User: The target is a DUF2158 domain-containing protein from Gammaproteobacteria: MHIESIYIGLPVYHKDSASCMTMTVRQVLPTGHVVCAWIEHDGREIEKAFWPNELEPGALKFGGSIIG
The starting binder is an antibody Fv with these heavy and light chains: VH: QVQLVESGGGVVRPGRSLRLSCAASGFIDSGNFMNWVRQAPGKGLEWVAYIYLLGNLEYYRDSVKGRFTISRDDSKNTLYLQMNSLRTEDTAVYYCARNENIEDDDINPFYAMDVWGLGTTVTVSS VL: DIVMTQSPLSLSVTPGEPASISCRSSQSLLLSNGDNLLDWYLQKPGHSPQLLIYLASNRLSGVPDRFSGSGSGTEYTLKISRVEAEDVGVYYCMQDLSMPYTFGQGTKLEIK

Here is the predicted structure of the unmutated complex.
């Protein structure tokens, strides 16, 4: 994604993820890093930083793909 | 190329207000972060606030929260810092700074404060 | 807030000699993707700050190769292999990891 399309609360997934697990944007750093969060199966919230070009928009709750 | 010019500094008494402006001479897109950084006379650099223009995301250092407001007028390519309830410890040169992509690789960009204005001086004294 | 501590706060160097400036953070600046979010700035006398080093070790284009940055986690170093007269000024480290962004106190570099 382009950084201009990214805002706090946006549903995203990692473009290389086989599961297409939906994450939520928690923070956009001034460096261009995007901090995303998700819930593990054990209920823990996990955060990880990504670059915008690693992310795609959408919530894939039922295996749907977002097209263009 | 972007150039930044600050204005609106001056000498005021404690408790008064000033509004600083930072005019950009080049295109500013909404994906950039804009910052205010200050430097008291003979002292080090102190970050004050930034704004991320797409998300209405604003951050302030604790000592200015509730007194200072950062904003932007996109139609004028201008960043503002509204400073209310000024204190003597707010005396400083105020710089605006813009985060630019400083990598020449669009795949792995990095944004850092590479564009700085010349600063505007605020003096708060009795 | 992440506290950034520089050492030394002042440094007087003979031209041609090396200089080393350290920066310690109160918590790790290592981001979960592997980047160290630490930058170095130089403020020459009478000028605005200028960026030298980003992501701990990357020189900004146009910065001489006598400048090098290193470190990870909580400890970072800026080295100048051979100090020149144009290197005079105040050096600052800054962390980009967490709000508020914070600078070290500065290290004044002077020529003997």
């Amino acid at each position: 994604m382009h950084i201009e399309s990214i805002y706090i609360g946006l549903p995203v997934y990692h473009k290389d993820s086989a599961s297409c697990m939906t994450m939520t944007v928690r923070q956009v750093l001034p460096t261009g890093h995007v901090v995303c969060a998700w819930i593990e199966h054990d209920g823990r919230e996990i955060e990880k930083a990504f670059w915008p070009n690693e992310l795609e928009p959408g919530a894939l709750k039922f295996g749907g793909s977002i097209i263009g | 190329q972007v150039q930044l010019v600050e204005s609106g500094g001056g000498v005021v008494r404690p408790g008064r207000s000033l509004r600083l402006s930072c005019a950009a001479s080049g295109f500013i897109d909404s994906g950039n972060f804009m910052n205010w950084v200050r430097q008291a006379p003979g002292k080090g650099l102190e970050w004050v606030a930034y704004i991320y223009l797409l998300g209405n995301l604003e951050y302030y250092r604790d000592s200015v929260k509730g007194r200072f407001t950062i904003s932007r007028d996109d139609s004028k390519n201008t960043l503002y810092l509204q400073m209310n309830s000024l204190r003597t410890e707010d005396t400083a040169v105020y710089y605006c700074a813009r985060n630019e992509n400083i990598e020449d690789d669009d795949i792995n960009p990095f944004y850092a404060m590479d564009v700085w204005g010349l600063g505007t001086t605020v003096t708060v004294s009795s | 807030d992440i506290v950034m501590t520089q050492s030394p706060l002042s440094l007087s160097v003979t031209p041609g000699e090396p200089a080393s400036i350290s920066c310690r953070s109160s918590q790790s600046l290592l981001l979960s993707n592997g980047d160290n979010l630490l930058d170095w700035y130089l403020q020459k006398p009478g000028h605005s700050p200028q960026l030298l080093i980003y992501l701990a070790s990357n020189r900004l284009s146009g910065v001489p190769d006598r400048f090098s940055g290193s470190g990870s986690g909580t400890e970072y170093t800026l080295k100048i292999s051979r100090v020149e007269a144009e290197d005079v000024g105040v050096y600052y480290c800054m962390q980009d990891l967490s709000m508020p962004y914070t600078f070290g106190q500065g290290t004044k570099l002077e020529i003997k």
Where do they meet?

Advisor: Every structure and outcome here comes from computation, not measurement. Numbering runs sequentially along each chain, and binder residues are marked heavy or light.

The site centres on the target's Pro30 and Thr31, a turn between two strands. Heavy Phe33, Tyr50, Phe110 and Tyr111 gather around it with light Tyr101. Light CDR1 meets target His33, Lys48 and Ala49, heavy CDR2 reaches target Ile3 and Glu4, and heavy CDR3 extends to target Trp51 and Asn53.

User: In what direction, if any, would heavy Leu54 to Arg with light Asp35 to Met move binding?

Advisor: Downward, by prediction. In the parent sequence, the best design so far, heavy Leu54 rests against target Glu4 and light Asp35 hydrogen-bonds to target His33. The variant has no reliable pose. Methionine is a poor hydrogen-bond partner, which may outweigh any attraction between arginine and the glutamate.

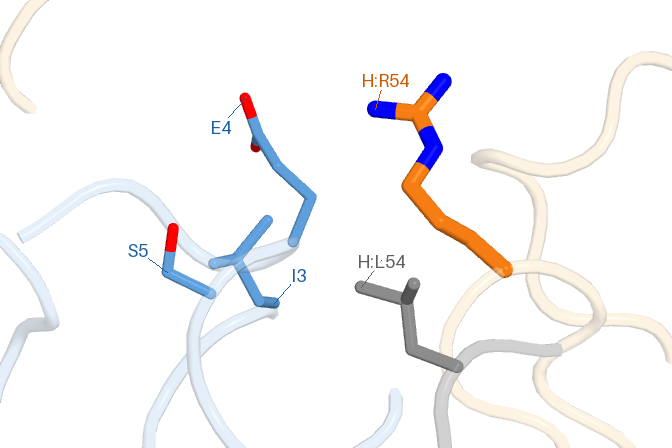
Heavy Leu54 to Arg, with the old side chain gray, the new one orange, and target Ile3, Glu4 and Ser5 blue. Here and below, any dashes link polar atoms that lie close in one sampled model; only those that persist from model to model count as bonds in the text.

User: Would heavy Pro109 to Phe with light Asp35 to Val be worth keeping?

Advisor: No, predicted binding declines. Heavy Pro109, in CDR3, only grazes target Thr31 and Trp51, and the variant cannot be placed with confidence. Valine cannot reproduce the aspartate's bond to target His33, though either swap could be responsible.

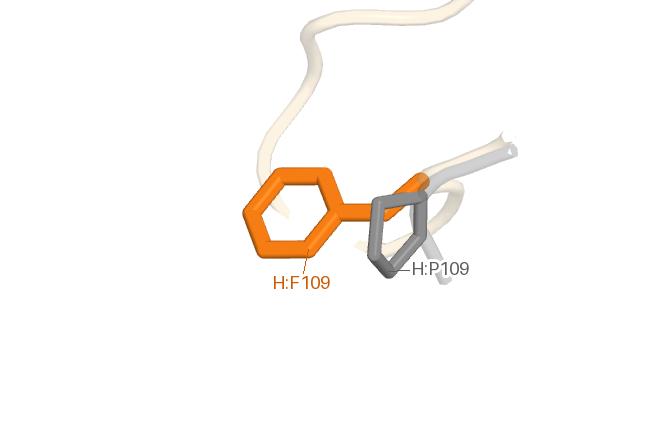
Heavy Pro109 to Phe, with no target residue near enough to draw.

User: Give a verdict on light Asn33 to Val with light Leu37 to Ser: tighter, looser or the same?

Advisor: Looser, as modelled. Both CDR1 residues make faint contacts, light Asn33 with target His33, Ala49 and Trp51, and light Leu37 with target Leu29 and His33. With no dependable pose for the variant, the contacts leave the decline unexplained.

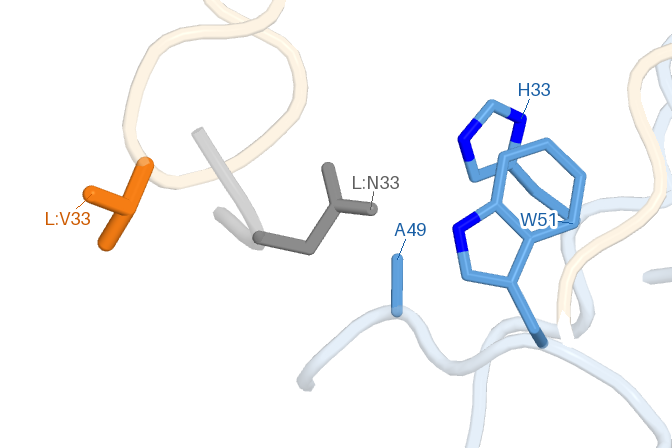
Light Asn33 to Val, laid onto the parent's pose beside target His33, Ala49 and Trp51.

User: Which way does binding go with light Leu31 to Tyr and light Leu37 to Gln?

Advisor: The prediction points downward. Light Leu31, also in CDR1, lies against target His33 and Ala49. The new contacts are uncertain, but tyrosine may be too bulky there, or glutamine too polar to replace the other leucine.

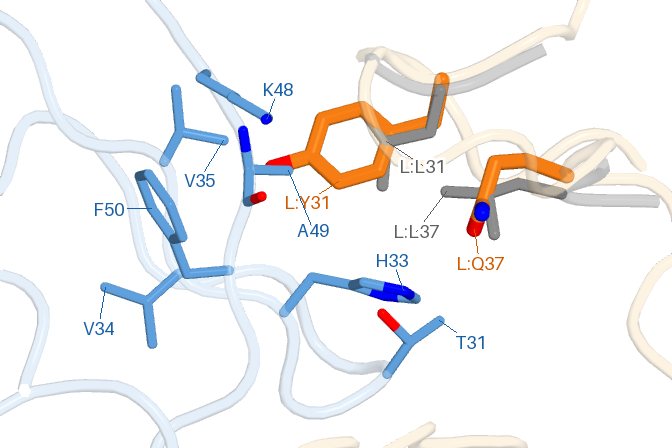
Light Leu31 to Tyr and Leu37 to Gln, overlaid on the parent's pose near target Thr31, His33, Lys48 and Ala49.

User: Is light Leu37 to Thr worth adopting alone?

Advisor: No, binding is expected to weaken. The leucine only brushes target Leu29 and His33, yet threonine leaves no trustworthy pose. Serine, glutamine and threonine all appear in poorer variants, suggesting that a hydrophobic side chain matters here, although only threonine is tested alone.

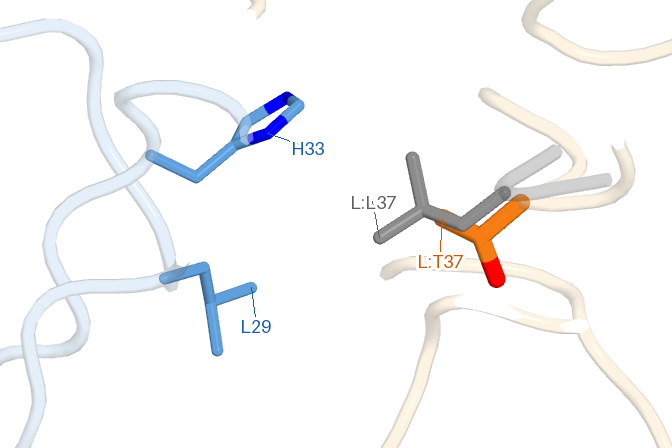
Light Leu37 to Thr, laid onto the parent's pose beside target Leu29 and His33.

User: Is binding tighter, looser or the same with heavy Phe33 to Trp?

Advisor: About the same in the prediction, so the parent sequence stands. This CDR1 phenylalanine touches target Val28, Leu29 and Pro30, while tryptophan keeps only Pro30. Aromatic faces pair well with proline rings, which may be the contact that counts.

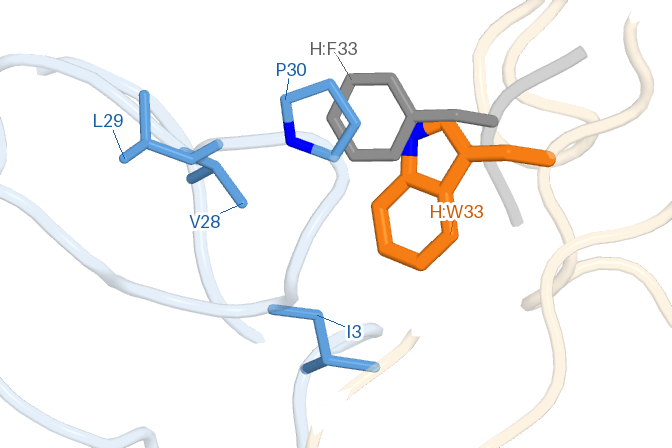
Heavy Phe33 to Trp, with target Ile3, Val28, Leu29 and Pro30.

User: In what direction would heavy Phe110 to Ile move binding?

Advisor: Upward, as computed, and the swap joins the parent sequence. In CDR3, phenylalanine contacts target Thr31 and Trp51, whereas isoleucine keeps just Trp51. Light Asp96 also loses target Thr31, but new packing forms between heavy Asn108 and target Asn53, light Asp35 and target His33, and light Leu55 and target Trp51. The smaller hydrophobic residue may let its neighbours settle closer.

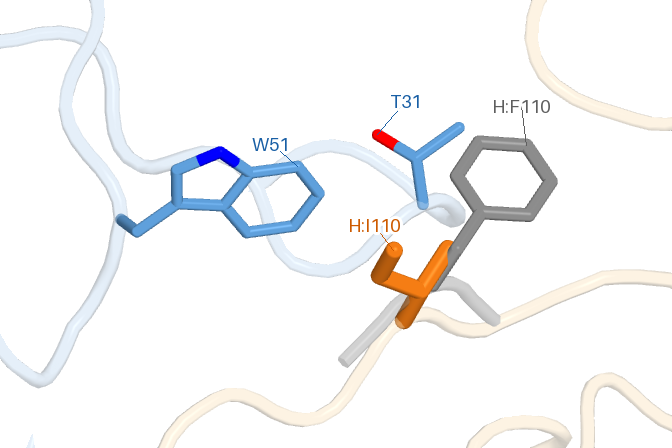
Heavy Phe110 to Ile, with target Thr31 and Trp51.

User: Would heavy Phe33 to Val be worth keeping?

Advisor: No, predicted binding falls sharply. The ring spans target Val28, Leu29 and Pro30, and with valine no convincing pose emerges. Since tryptophan is tolerated, the position probably needs the reach and broad surface of a large side chain.

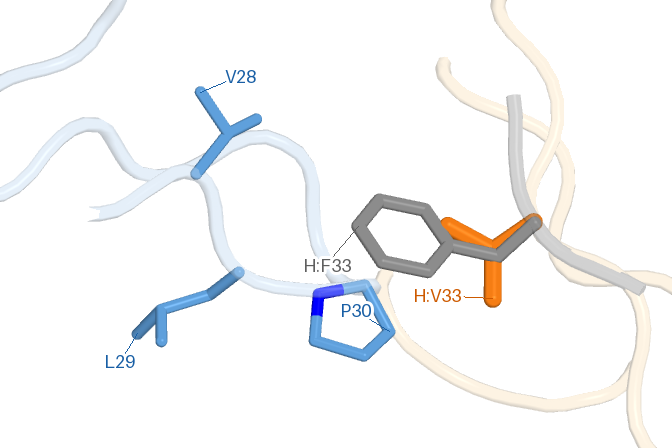
Heavy Phe33 to Val, overlaid on the parent's pose beside target Val28, Leu29 and Pro30.

User: What is the verdict on heavy Asp106 to Asn with light Tyr101 to Ile?

Advisor: Tighter, by prediction, and both CDR3 swaps are carried forward. Heavy position 106 sheds a negative charge but has no stable target contact before or after. Light Tyr101 presses on target Pro30, which isoleucine merely skims. Meanwhile light Met99 gains contact with that proline, and light Leu37 with target Thr31. Removing the ring may make room for them, but neither swap can take sole credit.

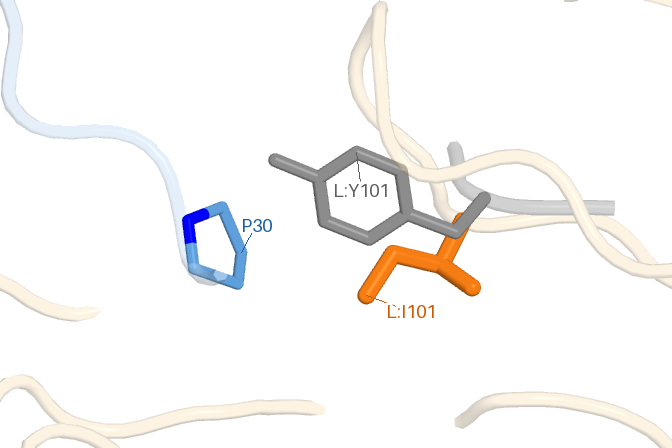
Light Tyr101 to Ile, with target Pro30.

User: Which way do heavy Asn99 to Tyr and heavy Pro109 to Gln move binding?

Advisor: Upward in the model, so both enter the parent sequence. Heavy Asn99, in CDR3, hydrogen-bonds to the backbone of target Pro30 in the starting design but by now hardly reaches it. Tyrosine sits against that proline. Glutamine trades heavy Pro109's faint contacts with target Thr31 and Trp51 for a hydrogen bond to the backbone of target Ile3, and light Leu37 gains packing with target His33. The ring, the bond or both could explain the gain.

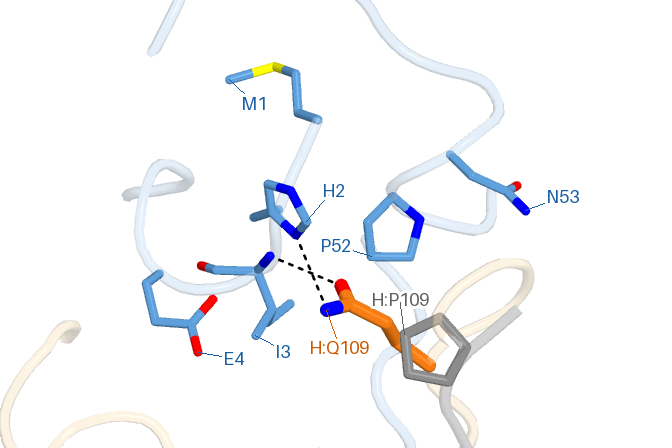
Heavy Pro109 to Gln, with target Met1 through Glu4, Pro52 and Asn53.

User: Are light Asp35 to Val and light Leu55 to Arg worth adopting?

Advisor: No, computed binding drops steeply. Light Asp35 both touches and hydrogen-bonds to target His33, while light Leu55, in CDR2, leans on target Trp51. The variant's pose is unresolved. Losing the bond and putting a charge at a hydrophobic contact are both plausible costs.

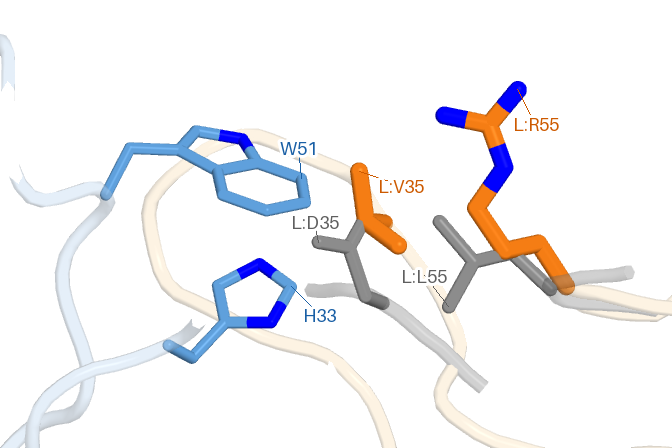
Light Asp35 to Val and Leu55 to Arg, with target His33 and Trp51.

User: Tighter, looser or the same for light Met99 to Phe?

Advisor: Much the same, as predicted, so methionine stays. Its contact with target Pro30 disappears, and phenylalanine finds no lasting replacement. However, heavy Asp29 no longer lies close to target Glu4, and separating those negative charges may offset the loss.

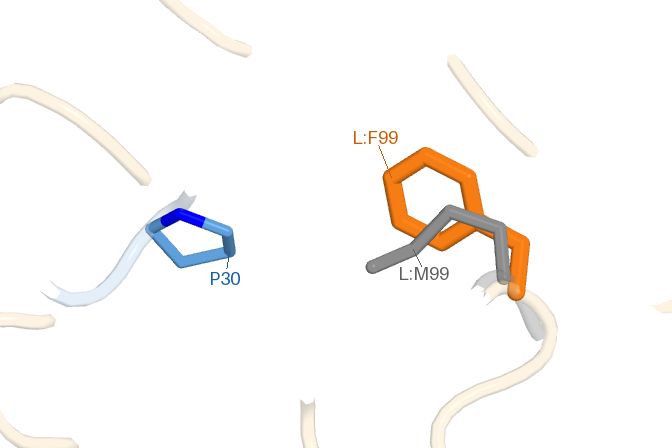
Light Met99 to Phe, with target Pro30.

User: Where does binding go with heavy Gln109 to Pro and heavy Ile110 to Val?

Advisor: Downward, by prediction. Proline has no hydrogen-bond donor, so it gives up the bond to target Ile3 and only brushes target Trp51. Valine retains isoleucine's contact with that tryptophan. The missing bond seems the likelier cause, though the swaps are not separated.

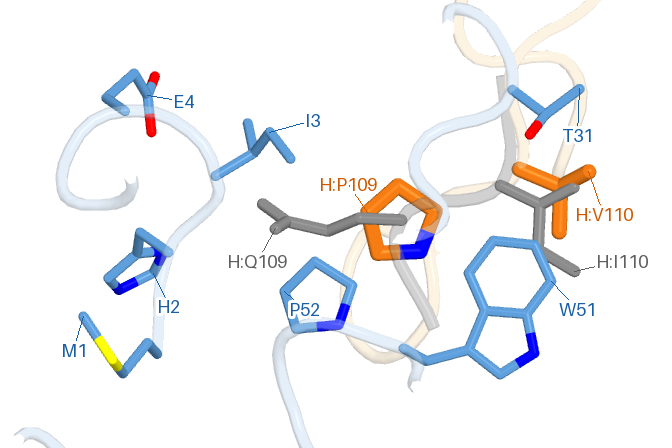
Heavy Gln109 to Pro and Ile110 to Val, with target residues including Ile3, Thr31 and Trp51.

User: Would heavy Tyr99 to His with light Leu97 to Tyr be worth keeping?

Advisor: Not especially; modelled binding barely changes, and neither is kept. Histidine still offers a ring to target Pro30, which may suffice. At light position 97, in CDR3, both residues scarcely meet target Leu29. Target His33 gains a hydrogen bond with light Asn33 but loses light Leu37, and heavy Asp29 parts from target Glu4.

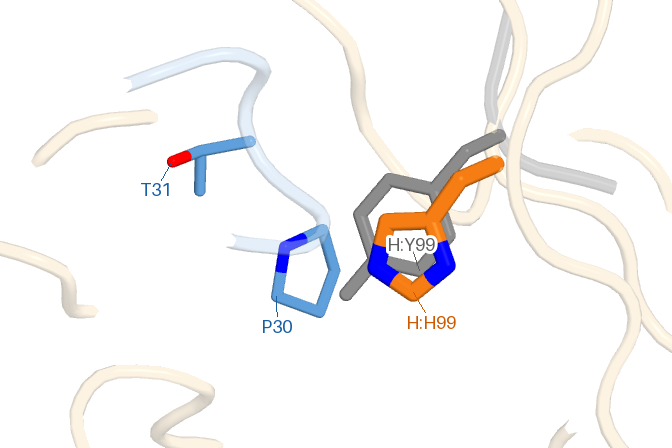
Heavy Tyr99 to His, with target Pro30 and Thr31.

User: What is the verdict on heavy Gln109 to Tyr with light Leu31 to Thr?

Advisor: Far looser, as computed. Tyrosine exchanges the bond to target Ile3 for glancing contacts with target Thr31, Gly32 and Trp51. Light Leu31 covers target Leu29, His33 and Ala49, but the shorter threonine reaches only Ala49. Heavy Tyr111 also loses target Ile3, and light Leu55 loses target Trp51. These losses apparently outweigh heavy Phe33 regaining target Val28 and heavy Asp29 leaving target Glu4.

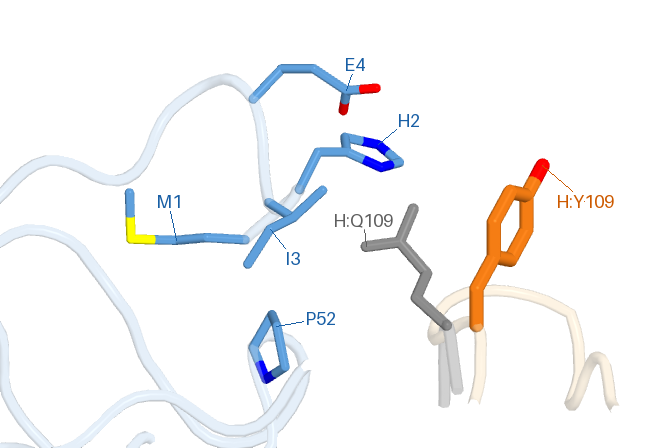
Heavy Gln109 to Tyr, with target Met1 through Glu4 and Pro52.

User: In what direction would heavy Asn108 to Phe move binding?

Advisor: Steeply downward, in the prediction. This CDR3 asparagine lightly touches target Trp51, Pro52 and Asn53, and the variant has no credible pose. Such slight contacts do not explain the drop, but a large ring might crowd the target or reshape the loop.

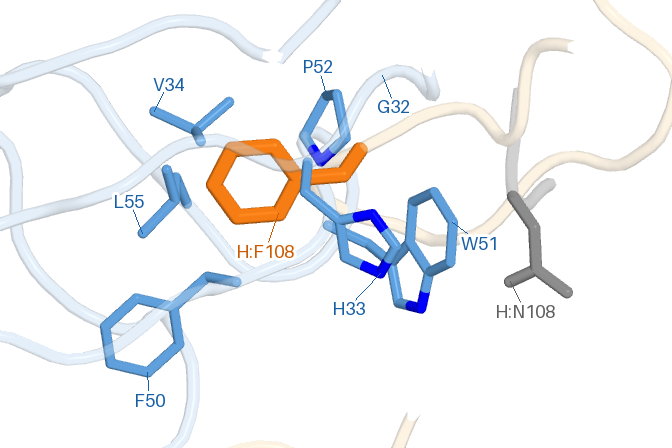
Heavy Asn108 to Phe, laid onto the parent's pose near target Gly32, His33, Trp51 and Pro52.

User: Is heavy Phe33 to Val with light Asn33 to Leu worth adopting?

Advisor: No, binding is expected to be much weaker. Leucine extends the asparagine's contact with target Ala49 to Phe50 and Trp51, while valine keeps target Pro30 but loses Leu29. Heavy Tyr111 comes away from target Ile3, and light Leu37 from target Thr31 and His33. Valine is the likelier cause, given its large effect alone.

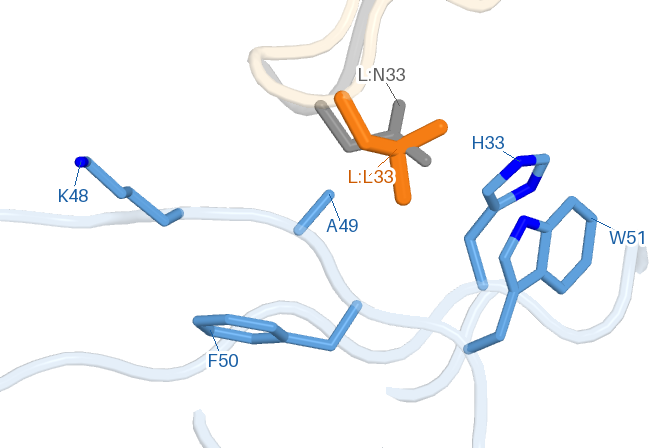
Light Asn33 to Leu, with target His33 and Lys48 through Trp51.

User: Which design ranks best overall?

Advisor: The one carrying heavy Asn99 to Tyr, Asp106 to Asn, Pro109 to Gln and Phe110 to Ile, plus light Tyr101 to Ile. Its predicted binding is far better than the starting design's, with moderate confidence in the interface.

Its sequence is: VH: QVQLVESGGGVVRPGRSLRLSCAASGFIDSGNFMNWVRQAPGKGLEWVAYIYLLGNLEYYRDSVKGRFTISRDDSKNTLYLQMNSLRTEDTAVYYCARYENIEDDNINQIYAMDVWGLGTTVTVSS VL: DIVMTQSPLSLSVTPGEPASISCRSSQSLLLSNGDNLLDWYLQKPGHSPQLLIYLASNRLSGVPDRFSGSGSGTEYTLKISRVEAEDVGVYYCMQDLSMPITFGQGTKLEIK

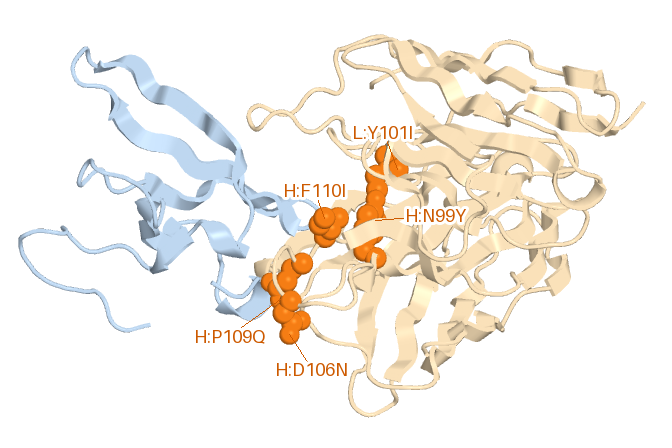
The whole final complex, with the target pale blue, the binder pale orange, and side chains that differ from the start as orange spheres.

User: What does this target want from a binder?

Advisor: The predictions favor rings around target Pro30: Phe or Trp at heavy 33 and Tyr or His at heavy 99, alongside heavy Tyr50. More bulk does not always help, since isoleucine outranks phenylalanine at heavy 110, against target Trp51, and replaces light Tyr101 in an improved pair.

Hydrogen bonds surround this core. Heavy Gln109 reaches the backbone of target Ile3, and light Asp35 pairs with target His33, though both are only varied alongside other swaps. Heavy Ile107, heavy Tyr111 and light Ser32 also bond to the target's backbone but go untested. Leucines at light 31, 37 and 55 supply hydrophobic cover over target His33, Ala49 and Trp51.

The predictions argue against valine at heavy 33, phenylalanine at heavy 108 and polar residues at light 37. Less certainly, because the evidence comes from paired swaps, they disfavor giving up heavy Gln109 or light Leu31, Asp35 or Leu55.